# Reading a nanobody interface on CheW

The surface this nanobody covers is made mostly of β-strands, with neighbouring loops and a little helix, and it mixes hydrophobic side chains with charged ones. It belongs to the chemotaxis protein CheW from Opitutae.

Target sequence, possibly a single domain: MSSQISQSGDTDSSPSIAGKFLTFLLGSESYGIEVPSIREIIRMQQITPVPKMPEHVRGVINLRGKVIPVIDLRIKLDLPSAEATDKTCVIVLDIKSESNESALLGIVVDAVEEVLNIESDQIEPSPTHLWRKLR

Starting nanobody: EVQLVESGGGLVQPGGSLRLSCTASGMDFFILSMGWYRQAPGNQRELAATINGAGSKYYADSVKGRFTISRDKNTVYLQMNSLKPEDTAVYYCHLNVILGSSLVEDYWGQGTQVTVSS

Predicted structure:
Amino acid sequence: MSSQISQSGDTDSSPSIAGKFLTFLLGSESYGIEVPSIREIIRMQQITPVPKMPEHVRGVINLRGKVIPVIDLRIKLDLPSAEATDKTCVIVLDIKSESNESALLGIVVDAVEEVLNIESDQIEPSPTHLWRKLR
Amino acid sequence: EVQLVESGGGLVQPGGSLRLSCTASGMDFFILSMGWYRQAPGNQRELAATINGAGSKYYADSVKGRFTISRDKNTVYLQMNSLKPEDTAVYYCHLNVILGSSLVEDYWGQGTQVTVSS
């Protein structure tokens, strides 16, 4: 029995299968990230600061015993800072390395919007393949 | 694993009001969007209103200005004012959720009848 996860959608350039993205807000701008990269979405919780880390690293969170780094996408994208709200979430991403080992990374976002099927011509180029500005 | 409880339908005279509600419960899911679809006899199910995780709302042209969607955590409401006979339909609560392991699913309520008749 096959799962509901797409098994063959990439081969046919079908927009409804190859382009599922979770959209989220940083300020007033929408961004997208491919759904298969998402491990889970959690509400904002207190982040434990870690000294001597790069500026974009807010600190760490404890997710069921795992220590997960959390980055501030606003610093990475040179955007203004913002206060957390009741819509603020952490998207936990499953990042695979070249050795096929996975690691978890949290990103703080201002709100999670929805999942859309997005064709590649609706996405602006990005320096990182994990998240992309929409328009 | 996601359970929906709908309420609020019924019979009302033209010009009247009803308020629908739908509460989602269960474990291991994150709600992306909530909304209401409706299906009149002989017609296809159509979108009436939705609200996403950022609070953005969408309304079909046929209900704009008369219906108001709102959300409080896992409960979505549809306030229906100035009801017309053409609003008569079965109204279905709809959820779009992400489950653990990147699975995106749609959940539907059993439907609640709204009848606008003299």

All structures and binding outcomes here are computed, and none has been tested by experiment. Numbering runs sequentially along each chain, not by an antibody scheme. Each variant is made from the working design, the best so far, and compared with it.

## 1. I to L at position 98

In the binder's CDR3, I98 rests against the target's I41. What is the verdict on leucine here?

Prediction: Beneficial. L98 keeps that contact and also reaches the target's E40, while the binder's S102 gains a hydrogen bond to the backbone of target P36. Leucine branches farther from the main chain than isoleucine, which may suit this strand better. The variant becomes the working design.

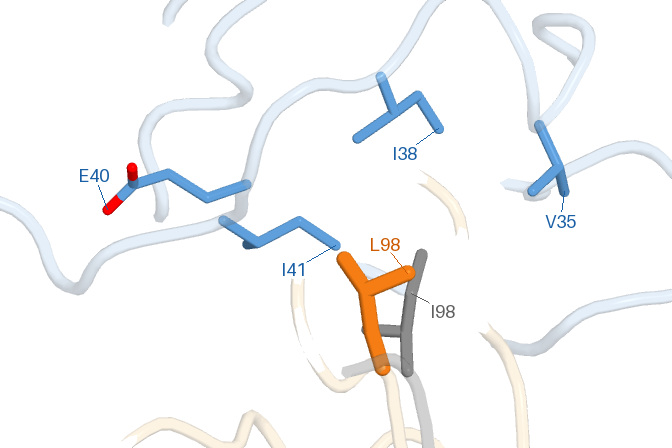
I to L at position 98, with the old side chain in gray, the new one in orange, and target V35, I38, E40 and I41 in blue. In every panel, a dashed line is a polar contact in that particular model; some don't hold up in repeat predictions, and the text doesn't count them.

## 2. G to A at position 53

G53, in the binder's CDR2, shares a backbone hydrogen bond with the target's E113. How would you sum up the effect of alanine on binding?

Prediction: A large decline. A53 leans on target V112, but the backbone bond disappears, and the binder's N52 loses both its packing and its hydrogen bond with target E114. In this setting, the added methyl group seems to nudge the loop out of alignment. The working design keeps glycine.

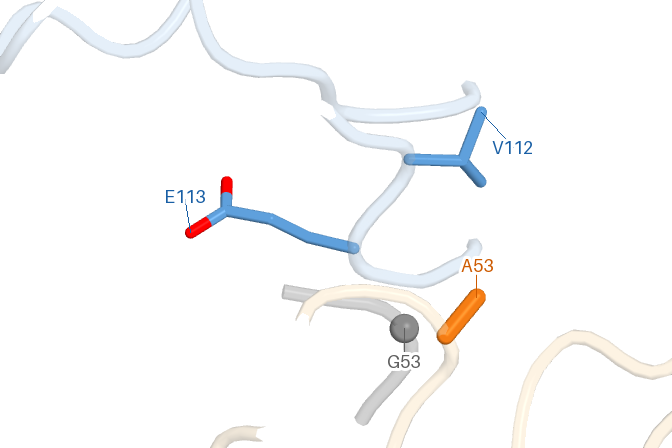
G to A at position 53, beside target V112 and E113.

## 3. Positions 98, 99, 100 and 104

CDR3 takes L to I at positions 98 and 99, G to S at position 100, and V to P at position 104. Beforehand, L98 touches target E40 and I41, L99 has no stable partner, G100 grazes target R39, and V104 meets target V35 and V115. Is this variant better, worse or the same?

Prediction: Far worse. No reliable bound arrangement emerges, and the variant is dropped. Proline restricts the backbone and could distort CDR3, but no single mutation can be blamed.

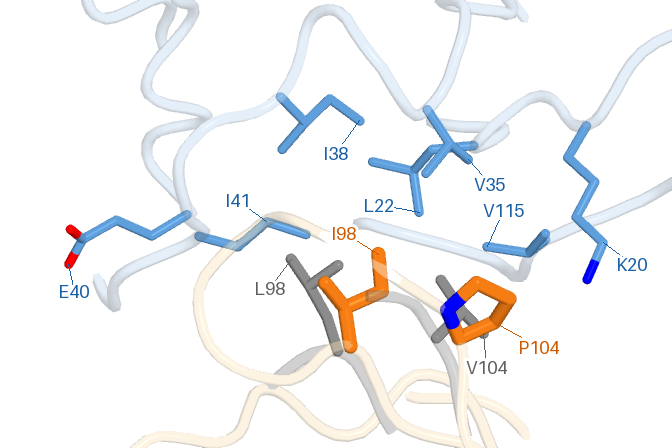
V to P at position 104 and L to I at position 98, overlaid on the earlier pose near target V35, E40, I41 and V115.

## 4. Positions 30, 32, 58 and 98

The mutations are F to L at position 30, L to I at positions 32 and 98, and Y to A at position 58. In CDR1, F30 lies against target I41, C89 and V112, and L32 against target V115. Y58 in CDR2 has no lasting contact, while L98 meets target E40 and I41. What is the verdict?

Prediction: Strongly detrimental. The nanobody can no longer be placed with confidence. Reshaping several hydrophobic contacts at once may spoil their fit, even with chemically similar replacements. The working design stands.

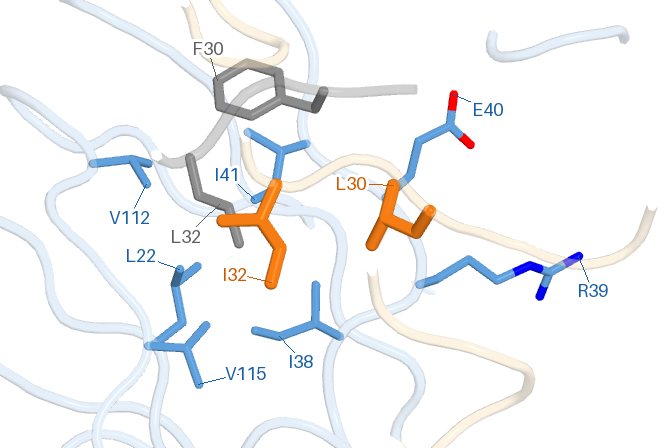
L to I at position 32 and F to L at position 30, with target L22, I41, V112 and V115.

## 5. G to T at position 100

The binder's G100 only brushes the target's R39. What is the consequence of putting threonine there?

Prediction: Essentially none. T100 brushes R39 just as lightly, suggesting that this spot has room for a small side chain but little to offer it. The mutation is not adopted.

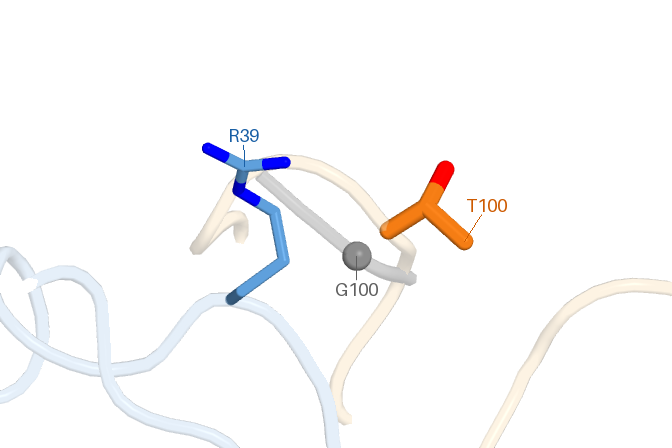
G to T at position 100, next to target R39.

## 6. S to G at position 102

S102 in CDR3 hydrogen-bonds to the target backbone at V35, P36 and I38, and nestles against V35 and P36. Does glycine make binding better, worse or the same?

Prediction: Much worse. G102 holds no consistent contact, and the nanobody shifts on the target. With its present neighbours, the serine appears to anchor the loop through its hydroxyl group. The working design is unchanged.

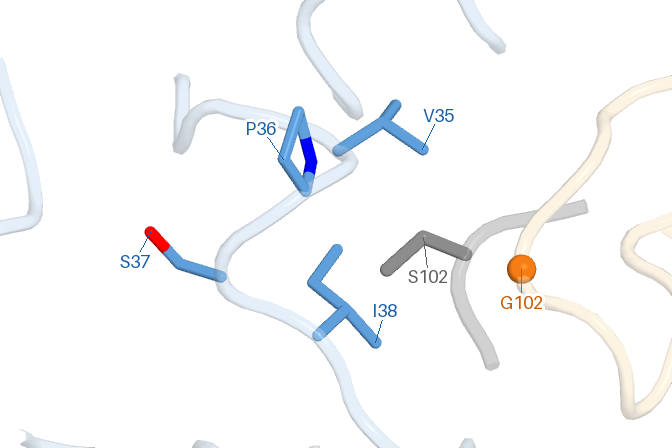
S to G at position 102, alongside target V35, P36, S37 and I38.

## 7. Positions 53, 56, 100 and 101

CDR2 takes G to A at position 53 and S to K at position 56. CDR3 takes G to T at position 100 and S to G at position 101. The old G53 and S101 make backbone hydrogen bonds with target E113 and R39 respectively, G100 skims R39, and S56 has no regular partner. What is the verdict on the combination?

Prediction: Beneficial. This time A53 contacts target V112 while preserving the bond to E113. The binder's A54 gains packing against E113, and its Y58 gains a hydrogen bond to target E114. K56 finds no partner, and T100 and G101 merely skim R39.

A better-seated CDR2 may explain the gain. Yet alanine alone is harmful in variant 2 and threonine alone is neutral in variant 5, so the credit stays with the group. All four mutations enter the working design.

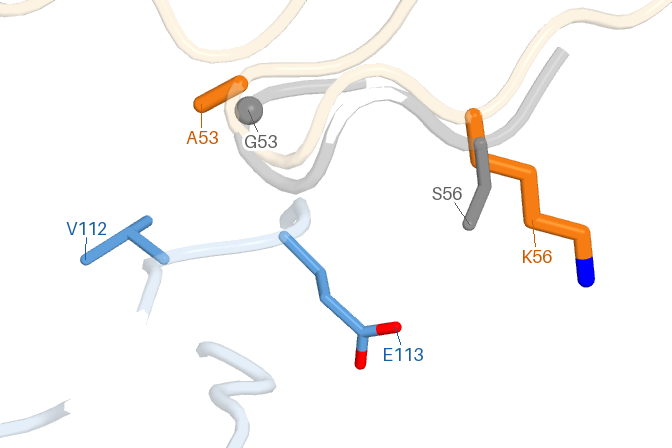
G to A at position 53 and S to K at position 56, with target V112 and E113.

## 8. Positions 53, 98, 100 and 106

This variant combines A to G at position 53, L to I at position 98, T to G at position 100, and D to E at position 106. A53 engages target V112 and E113, L98 lies on target E40 and I41, T100 grazes target R39, and D106 in CDR3 has no steady partner. What happens to binding?

Prediction: Decline. G53 retains only the backbone bond, I98 just brushes target I38, I41 and V115, and contacts at positions 100 and 106 are unchanged. The binder's L32 gains target L22, but its A54 loses packing with E113 and its S102 loses the bond to I38. Looser packing at position 98 would agree with variant 1, though it is not isolated here. None of these mutations is kept.

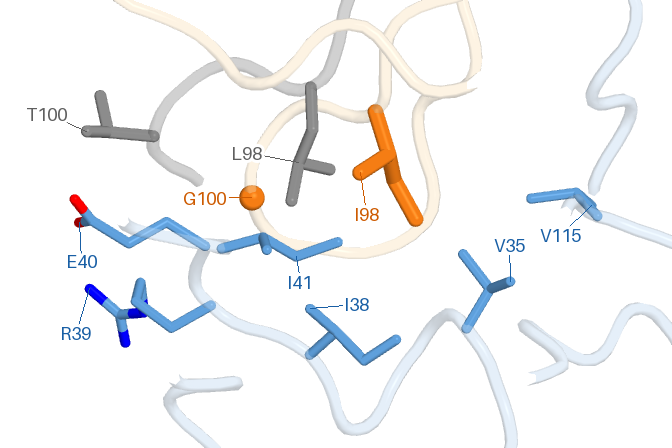
L to I at position 98 and T to G at position 100, near target I38, R39, E40, I41 and V115.

## 9. S to G at position 102

The binder's S102, now preceded by T100 and G101, bonds to the backbone of target V35 and I38 and touches V35 and P36. Is glycine better, worse or the same in this working design?

Prediction: Better. G102 trades those contacts for a backbone hydrogen bond with target R39. Two consecutive glycines may let the loop turn toward the strand in a way unavailable in variant 6. The same mutation can thus have opposite predicted effects in different backgrounds, and here it is carried forward.

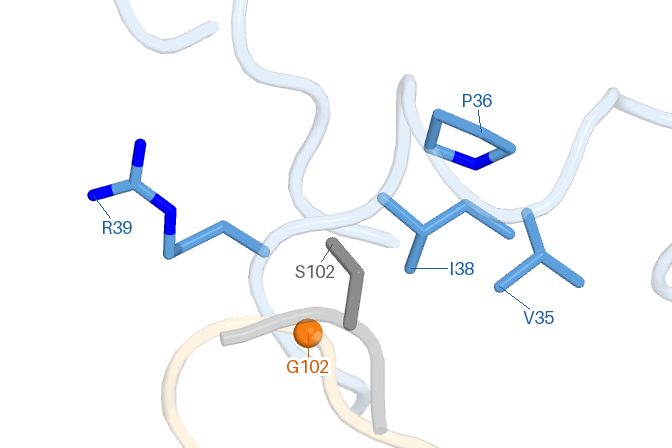
S to G at position 102, with target V35, P36, I38 and R39.

## 10. L to G at position 98

The binder's L98 still sits against target E40 and I41. What is the verdict on glycine?

Prediction: Detrimental. G98 makes no persistent contact, although the binder's V104 picks up target V115. That contact apparently cannot replace leucine's nonpolar surface against the strand, and L98 stays.

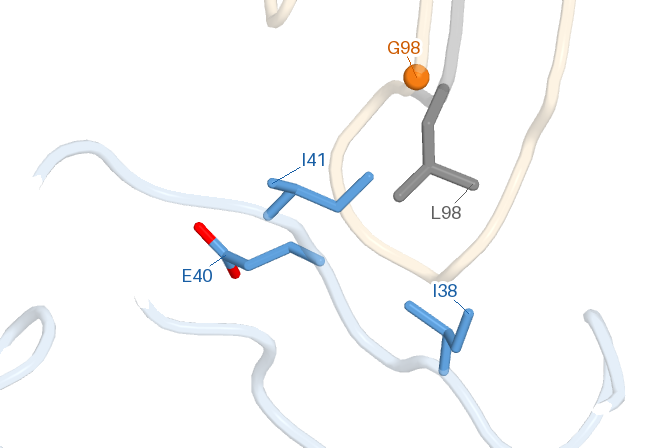
L to G at position 98, beside target I38, E40 and I41.

## 11. L to K at position 32

L32 in CDR1 presses on the target's V115. How would you describe the consequence of lysine here?

Prediction: A steep decline. There is no trustworthy complex from which to read new contacts. A likely reason is the cost of taking a charged group out of water and placing it against a hydrophobic patch. The working design retains leucine.

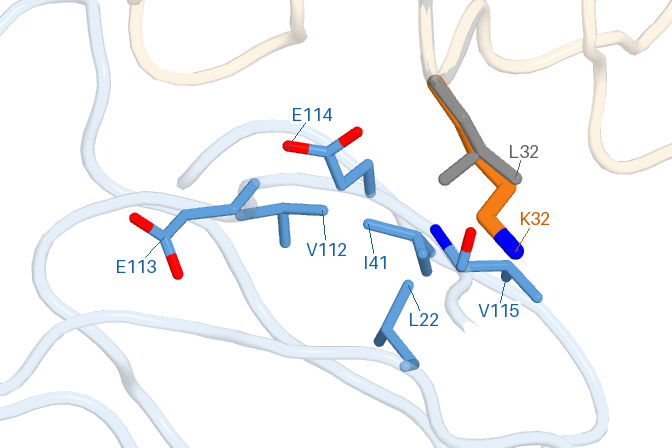
L to K at position 32, overlaid on the earlier pose among target L22, I41, E114 and V115.

## 12. A to G at position 53

The binder's A53 touches target V112 and shares a backbone hydrogen bond with target E113. Is a return to glycine better, worse or the same?

Prediction: About the same. G53 loses the V112 contact but keeps the bond, while the binder's L32 and V104 gain contacts with target L22 and V115 respectively. Together with variant 2, this suggests that keeping CDR2 aligned matters more than the methyl group itself. A53 remains.

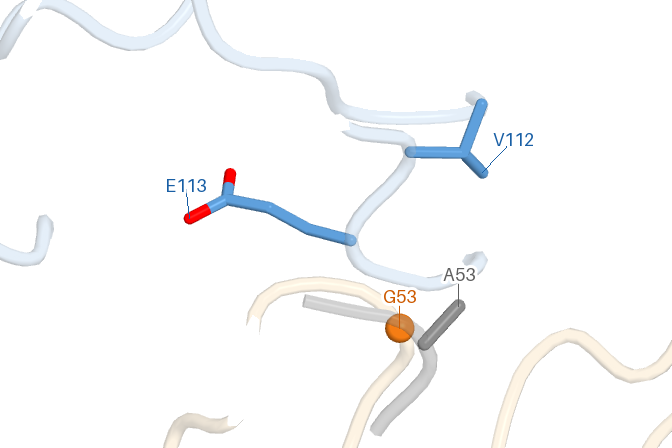
A to G at position 53, next to target V112 and E113.

## 13. G to L at position 102

The binder's G102 pairs with target R39 through the main chain. What is the verdict on leucine?

Prediction: Severely detrimental. The nanobody finds no convincing placement. A bulky side chain may crowd the target or forbid a turn that glycine allows, so the working design keeps G102.

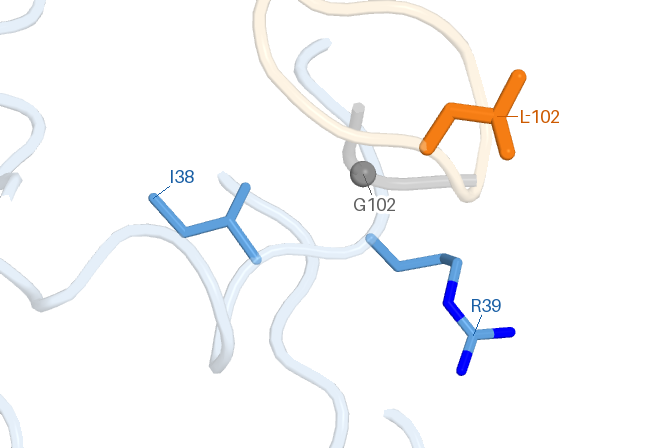
G to L at position 102, overlaid on the earlier pose by target I38 and R39.

## 14. Positions 53, 96, 99 and 101

The mutations are A to L at position 53, N to R at position 96, L to F at position 99, and G to F at position 101. A53 engages target V112 and E113. In CDR3, N96 grazes target V115, L99 grazes target R39, and G101 now shares a backbone hydrogen bond with R39. What is the consequence for binding?

Prediction: A large decline. The binding geometry becomes uncertain, and the variant is set aside. Every replacement adds bulk, so crowding near the backbone bonds is plausible, but the individual effects cannot be separated.

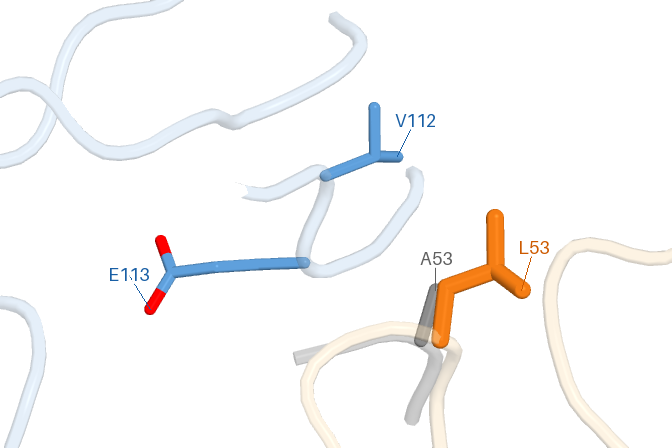
A to L at position 53, with target V112 and E113.

## 15. Positions 30, 32, 100 and 101

The binder takes F to P at position 30, L to D at position 32, T to S at position 100, and G to D at position 101. F30 covers target I41, R43, C89 and V112, and L32 meets target V115. T100 lightly touches target R39, E40 and R64, while G101 bonds to R39. Is the variant better, worse or the same?

Prediction: Far worse. No dependable complex results. Losing the aromatic ring and putting a charge beside V115 could both undermine hydrophobic packing, though the CDR3 mutations may also contribute. The working design is unchanged.

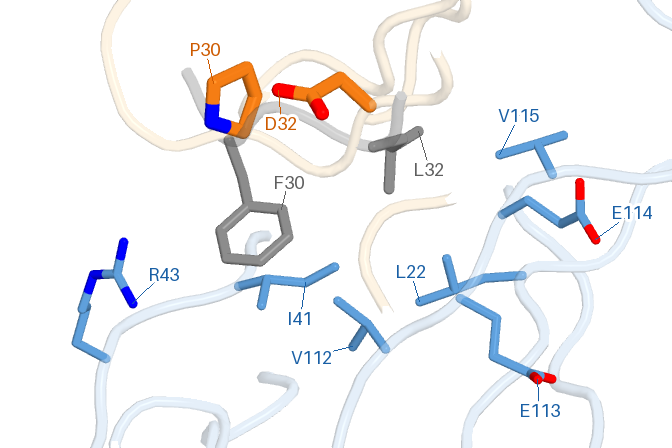
F to P at position 30 and L to D at position 32, near target I41, R43, V112 and V115.

## What this target asks of a binder

The best design overall is variant 9, predicted to bind far better than the start. It carries A53, K56, L98, T100, G101 and G102.

Final nanobody: EVQLVESGGGLVQPGGSLRLSCTASGMDFFILSMGWYRQAPGNQRELAATINAAGKKYYADSVKGRFTISRDKNTVYLQMNSLKPEDTAVYYCHLNVLLTGGLVEDYWGQGTQVTVSS

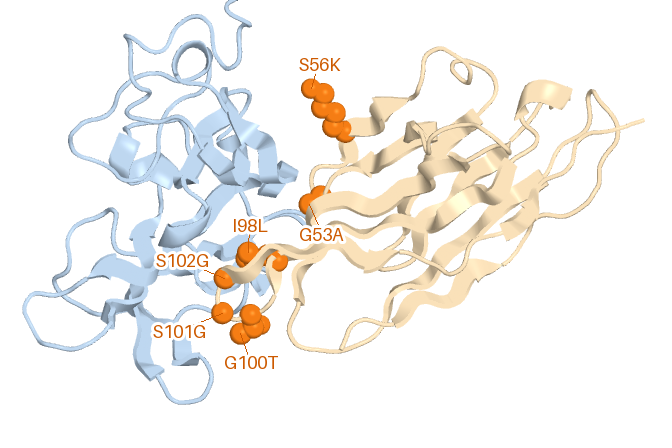
The whole final complex, with the target in pale blue, the binder in pale orange, and side chains that differ from the start as orange spheres.

The predictions favor hydrophobic side chains against the target's strands. In the confidently modelled final complex, the binder's aromatic F30 covers target I41, R43, C89 and V112, its L32 meets V115, and its L98 lies on E40 and I41. Single mutations support both leucines, whereas F30 is changed only in combinations.

They also favor small residues where the two backbones pair. The binder's A53 and A54 bond with target E113 and V112, and glycine serves about equally well at position 53. Nearby, the binder's polar N52 and Y58 hydrogen-bond to target E114. In CDR3, G101 and G102 bond with target R39, although glycine at position 102 helps only after the mutations of variant 7.

The predictions argue against a charge at binder position 32, removing the side chain at 98, or adding bulk at 102. They also favor judging each small loop residue again whenever its neighbours change.